# Designing a minibinder for a Chloroflexota helix-turn-helix protein

The target is a helix-turn-helix domain-containing protein from Chloroflexota, and the sequence may represent just one domain. Its binding site combines helical surface with loops in two main stretches, one toward each end of the chain.

Target sequence: MRGPKPAYPIALTVEEAQQLQQLVRAHRTPQTLAMRARIILTAHAHPEQSNQQIAEAVSTTDRTVRAWRGRWVKTHSLVDAPRSGAPRRFSPSGARASHSHRL

The starting binder has 83 residues and three helices: MAERAAGYTEEEVRDGEKVARALARMALNALKRALADPELSEEEKERRRRAFRRFLEIIREGRERGDYDPAIKAFMQRIDMIP

Predicted complex (target, then binder):
Amino acid sequence: MRGPKPAYPIALTVEEAQQLQQLVRAHRTPQTLAMRARIILTAHAHPEQSNQQIAEAVSTTDRTVRAWRGRWVKTHSLVDAPRSGAPRRFSPSGARASHSHRL
Amino acid sequence: MAERAAGYTEEEVRDGEKVARALARMALNALKRALADPELSEEEKERRRRAFRRFLEIIREGRERGDYDPAIKAFMQRIDMIP
Repeated sequence: MRGPKPAYPIALTVEEAQQLQQLVRAHRTPQTLAMRARIILTAHAHPEQSNQQIAEAVSTTDRTVRAWRGRWVKTHSLVDAPRSGAPRRFSPSGARASHSHRL
Repeated sequence: MAERAAGYTEEEVRDGEKVARALARMALNALKRALADPELSEEEKERRRRAFRRFLEIIREGRERGDYDPAIKAFMQRIDMIP
């Protein structure tokens, strides 16, 4: 194995992979949740890829990739917990509505 | 017939249902981990059971209304369902 392995190796059960795949496929999945699901699925499918390579594939930063890999391993979740030091709750970046496509 | 009560077609409602089901399974797995954790108090385990039941109620309401957005938002905001 060449080079350092990324922190937090990901090994999904079949059920977990199916759940994350559904989140990525569904159009109603919030953007932030879908991106997090893609991070975890990519790390699972390509355990040799660095956090930077995954970040490029999903259009985010290697810091974000590492953070969500760690949270997944510890909690098996794609949402943040409120922290005692946090100044505010989750930023609503993934809650944007498509104004022009209301049907 | 497309349902427009929340501005969603039948296909969009089905898509939201798939998301909600995936989230419910994730929440259930997180609950199982919490209930098996000997370091969590019985009070904390009961709080997590109640939160999970409320999440399922929100999903049920979304199915009746053809709008799963409240369930998705509840999942994104209800992190105490995670161990």

All structures and binding effects here are computed estimates that only experiments could confirm. Each trial mutates the binder and is compared with the baseline, the best design so far.

## The binder's tail and the end of helix 3

Problem: What does M81N do in the binder's tail?

Solution: It is predicted to be helpful and joins the baseline. Neither methionine nor asparagine holds a steady target contact here, so the interface offers no explanation. A polar side chain may simply suit an exposed loop.

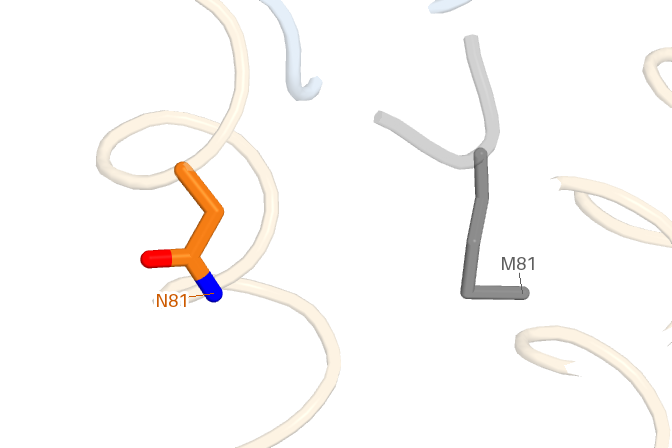
M81N is shown with the old side chain in gray and the new in orange; target residues, blue in these close-ups, are too distant to appear. Only one of the repeated predictions is pictured each time, with dashes for its possible hydrogen bonds; a bond that most other predictions lack is treated as absent in the text.

Problem: How does P83Q, at the tip of the tail, fare?

Solution: The prediction is harmful, so binder Pro83 stays. Neither residue makes lasting contact with the target, though proline might usefully restrain the chain's end.

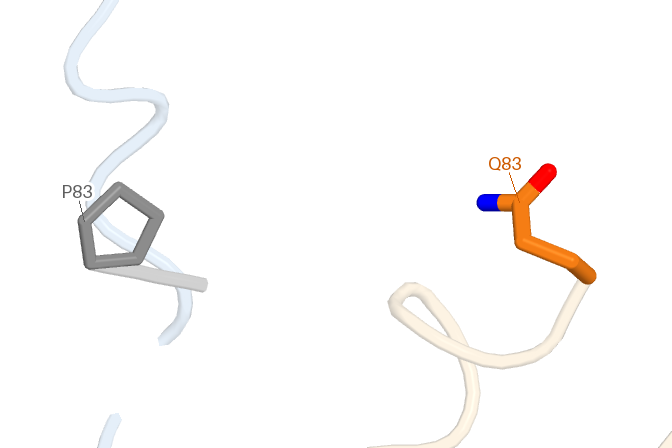
P83Q is shown with no target residue close enough to draw.

Problem: What follows from R21Y in helix 1 with F75I in helix 3?

Solution: The pair is predicted to be very harmful and is dropped. Binder Phe75 rested against target Val79, while binder Arg21 had no regular partner. The variant cannot be placed reliably on the target, so its contacts are unknown. Losing the aromatic ring may matter, but either mutation could be responsible.

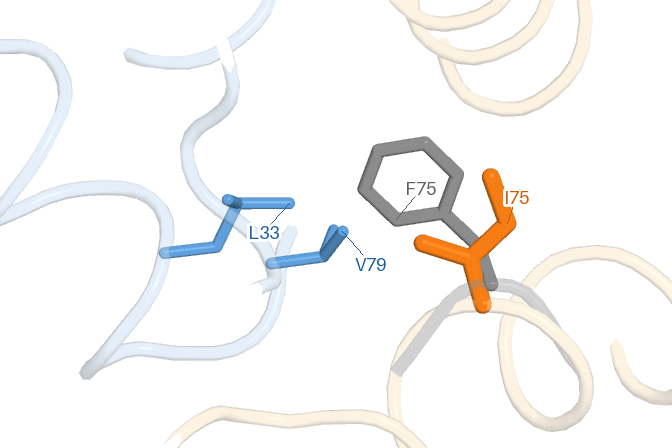
F75I is laid onto the earlier design's pose beside target Leu33 and Val79.

Problem: What about F75L with I79M in the tail?

Solution: These are predicted to be harmful, and the baseline stands. Binder Leu75 loses phenylalanine's contact with target Val79, which binder Met79 now reaches where isoleucine had no steady partner. Binder Ala51 also meets target Pro82. These gains may not replace a broad ring, although F75L is not tested alone.

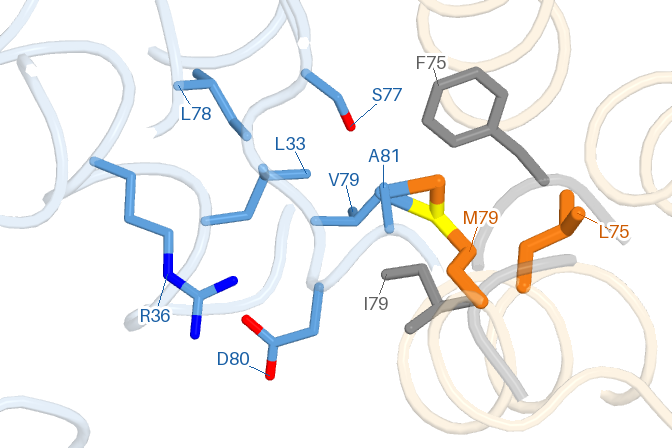
I79M and F75L appear with target Leu33, Arg36 and Ser77 through Ala81.

## Along binder helix 1

Problem: How do R33Y in helix 1 and Q77K just past helix 3 affect the design?

Solution: Together they are predicted to be helpful, and both are kept. Binder Arg33 formed a salt bridge with target Glu16 and both hydrogen-bonded to and lay against target His76. Tyrosine retains only the packing on that histidine, and the binder repositions. Binder position 77 has no steady contact in either design. An aromatic ring may suit this patch, but the credit belongs to the pair.

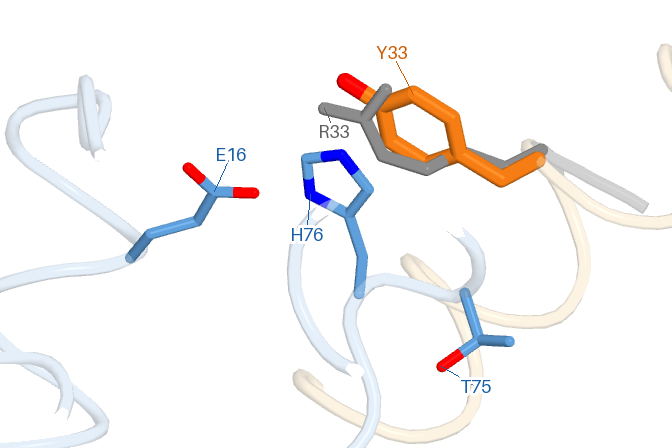
R33Y is shown with target Glu16, Thr75 and His76.

Problem: What happens with Y33R plus R4E in the binder's opening loop?

Solution: This combination is predicted to be harmful and is discarded. As the pose moves, binder Arg33 keeps tyrosine's packing on target His76 and adds hydrogen bonds to it and to the backbone of target Val73. Binder Arg78 also bonds to the backbone of target Ala81, while binder position 4 remains unengaged. Extra hydrogen bonds thus guarantee nothing. The result fits a preference for tyrosine, though R4E could contribute.

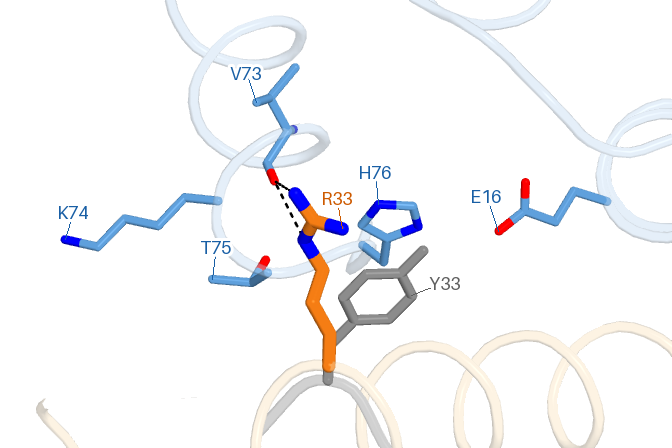
Y33R appears with target Glu16 and Val73 through His76.

Problem: What is the effect of A22Y in helix 1 with R48F in helix 2?

Solution: The forecast is very harmful, so neither is retained. Binder Ala22 sat against target Leu23, and binder Arg48 had no consistent contact. No dependable binding pose emerges for the variant. Tyrosine plausibly overfills the space alanine occupied, but R48F clouds that inference.

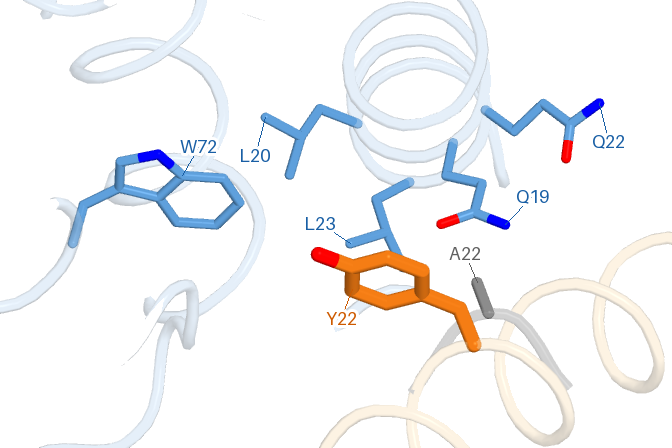
A22Y is shown among target Gln19, Leu20, Gln22, Leu23 and Trp72.

Problem: How does L23F in helix 1 fare alongside E39K in the following loop?

Solution: Predicted to be very harmful, the pair is set aside. Binder Leu23 touched target Leu23; phenylalanine touches both that residue and target Leu33, in an altered pose. Binder position 39 has no steady contact either way. The larger ring may disturb the fit despite reaching further, though the charge reversal could also matter.

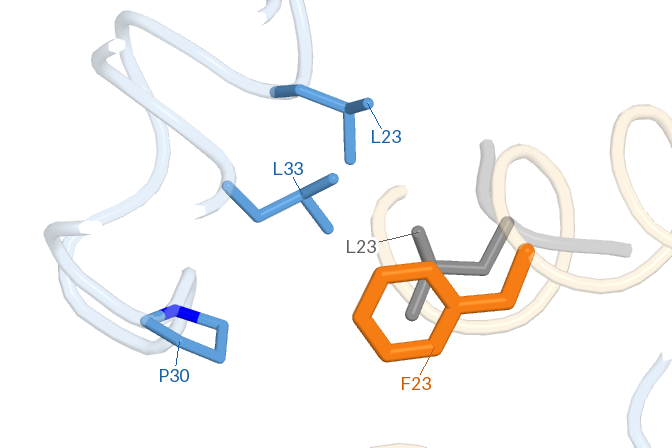
L23F appears with target Leu23, Pro30 and Leu33.

## Binder helix 3 and target Pro30

Problem: What does M76L do in helix 3?

Solution: On its own it is predicted to be very harmful, so methionine stays. Binder Met76 spans target Pro30 and Leu33, whereas leucine reaches only the proline. The pose changes, and binder Phe75 also loses its hold on target Leu33. This hydrophobic patch seems to need methionine's length and flexibility.

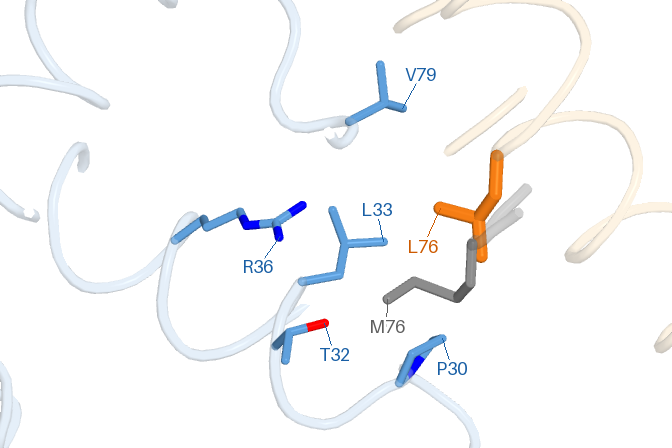
M76L is shown with target Pro30, Thr32, Leu33, Arg36 and Val79.

Problem: What comes of I72D in helix 3 with I79E in the tail?

Solution: They are predicted to be very harmful and are not adopted. Binder Asp72 still lies against target Pro30, but brings a charge to a nonpolar ring, a likely cost. Binder position 79 remains without a steady partner. In the shifted pose, binder Leu23 meets target Leu33 and binder Ala30 meets target Asp80 and Ala81. However, binder Tyr8 loses its hydrogen bond to target Arg28, and binder Phe75 leaves target Leu33. The two mutations' effects cannot be separated.

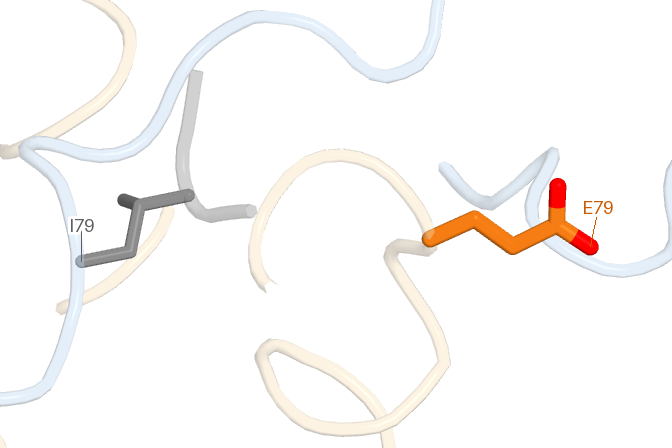
I79E is shown with no target residue near enough to draw.

## Binder helix 2 and the target's Arg28 loop

Problem: How does R47K in helix 2 turn out?

Solution: It is predicted to be harmful, and arginine remains. The charge is preserved and neither side chain steadily touches the target. The pose moves, but the contacts do not reveal why.

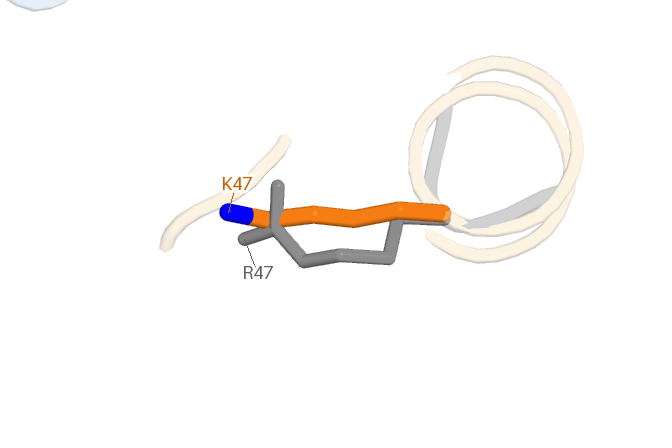
R47K is shown without any target residue in drawing range.

Problem: What about D15L in helix 1 with R47Y in helix 2?

Solution: The predicted effect is very harmful, leaving the baseline unchanged. Binder Asp15 nestled against target Ala26, His27 and Arg28, hydrogen-bonding to the backbone of the latter two. Leucine's side chain cannot form such bonds, and the variant has no trustworthy pose. That loss is a likely cause, although binder position 47, previously without steady contact, changes too.

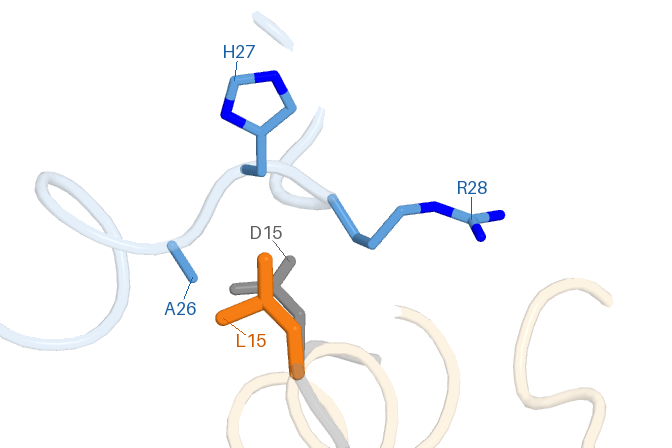
D15L is laid onto the earlier design's pose beside target Ala26, His27 and Arg28.

Problem: What results from D69S in helix 3 with I82V in the tail?

Solution: This pair is predicted to be very harmful and is rejected. The salt bridge from binder Asp69 to target Arg28 becomes a hydrogen bond from neutral serine. Binder position 82 has no lasting contact before or after, and binder Leu23 gains one with target Leu33. The missing charge is the likelier culprit.

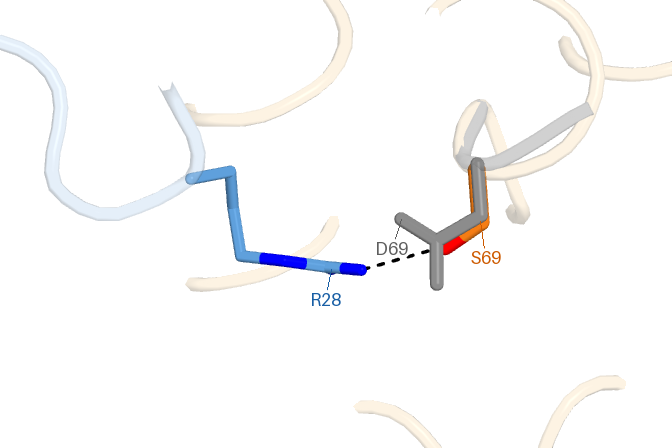
D69S appears with target Arg28.

Problem: What does D69P do alone?

Solution: It too is predicted to be very harmful, so aspartate stays. Binder Pro69 merely rests against target Arg28. As the binder moves, its Tyr8 loses the hydrogen bond to that arginine and its Phe75 parts from target Leu33. Binder Leu23 and Ala51 gain contacts with target Leu33 and Pro82, respectively. Both replacements at position 69 remove the salt bridge, suggesting that the charge matters, though proline may also alter the helix.

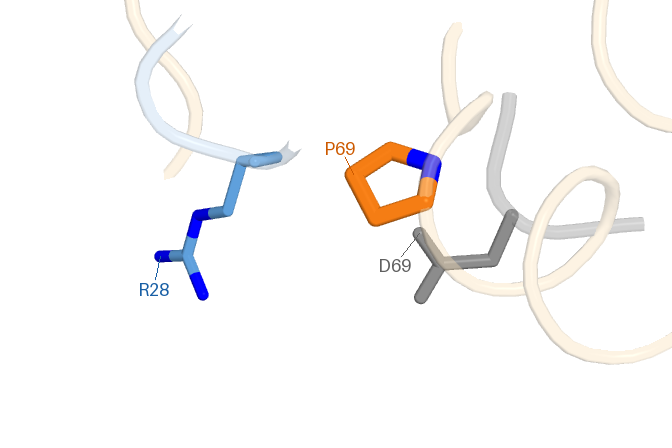
D69P appears with target Arg28.

## Around target Asp80 to Arg83

Problem: How do R14K in helix 1 and I79P in the tail perform?

Solution: They are predicted to be helpful and enter the baseline. Binder position 14 has no steady contact with either side chain. Binder Pro79 just grazes target Asp80 and Arg83, where isoleucine had no stable partner, and the pose changes. Proline may shape the tail favorably, but such light contact explains little, and R14K may share the credit.

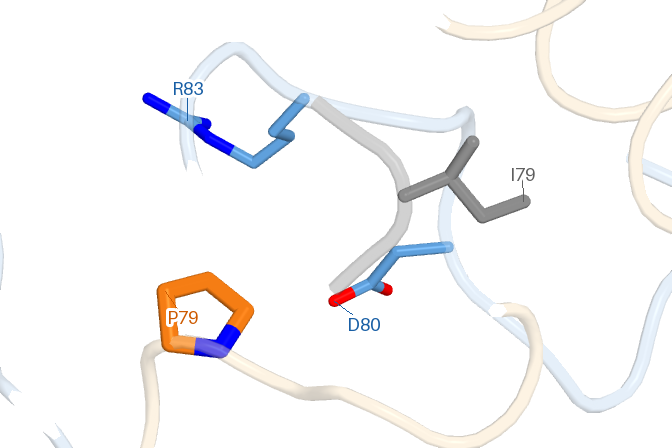
I79P is shown with target Asp80 and Arg83.

Problem: What is the result of A51Y in helix 2?

Solution: This mutation is predicted to be very harmful, so alanine is kept. Binder Ala51 fits against target Pro82 and Arg83, whereas tyrosine holds no steady contact and the binder shifts. The ring probably prevents the close approach that a methyl group allows.

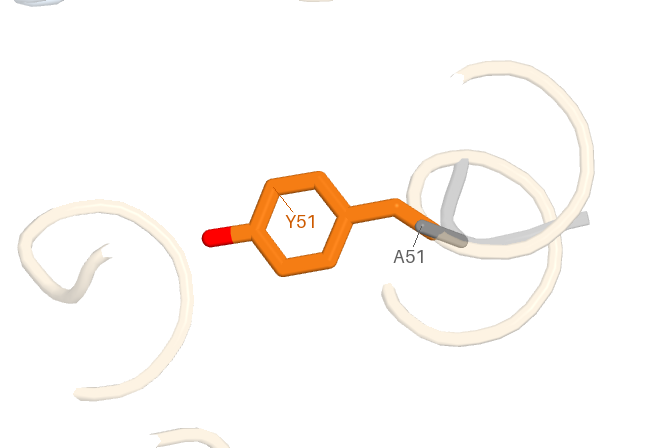
A51Y is shown with no target residue close enough to include.

## What this target wants from a binder

The best design carries R14K, R33Y, Q77K, I79P and M81N. It is predicted to be far better than the start, with a confidently modelled interface.

Final sequence: MAERAAGYTEEEVKDGEKVARALARMALNALKYALADPELSEEEKERRRRAFRRFLEIIREGRERGDYDPAIKAFMKRPDNIP

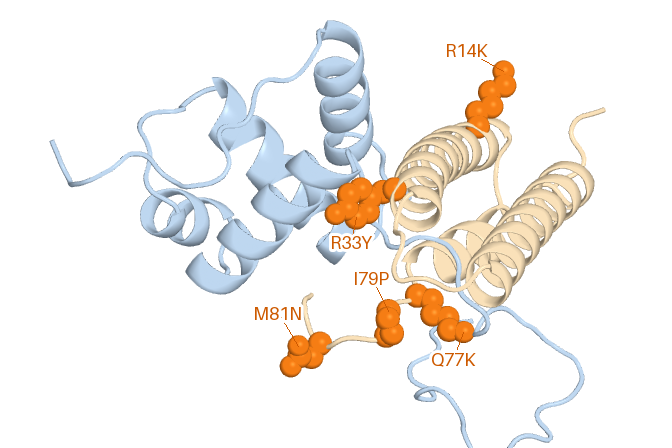
The final complex shows the target in pale blue, the binder in pale orange and side chains that differ from the start as orange spheres.

The predictions favor a polar anchor at the target's Arg28 loop: binder Asp69 for the salt bridge, Asp15 for backbone hydrogen bonds and Tyr8 for bonding and packing. Beside it, they favor hydrophobic binder Ile72, Met76 and Leu23 over target Pro30 and Leu33. Single mutations support binder Met76, Asp69 and Ala51 most directly.

Small side chains appear best at binder Ala51, against target Pro82 and Arg83, and probably Ala22, against target Gln19 and Leu23. Paired trials lean toward aromatic binder Phe75 and Tyr33, the latter finishing against target Lys74 and Thr75. The favored tail carries Pro79, Asn81 and Pro83, and in the final model binder Asp80 forms a salt bridge with target Arg71.

The predictions argue against neutralizing the anchoring aspartates, putting charge against target Pro30, enlarging snugly fitted residues, or assuming that a conservative swap is harmless.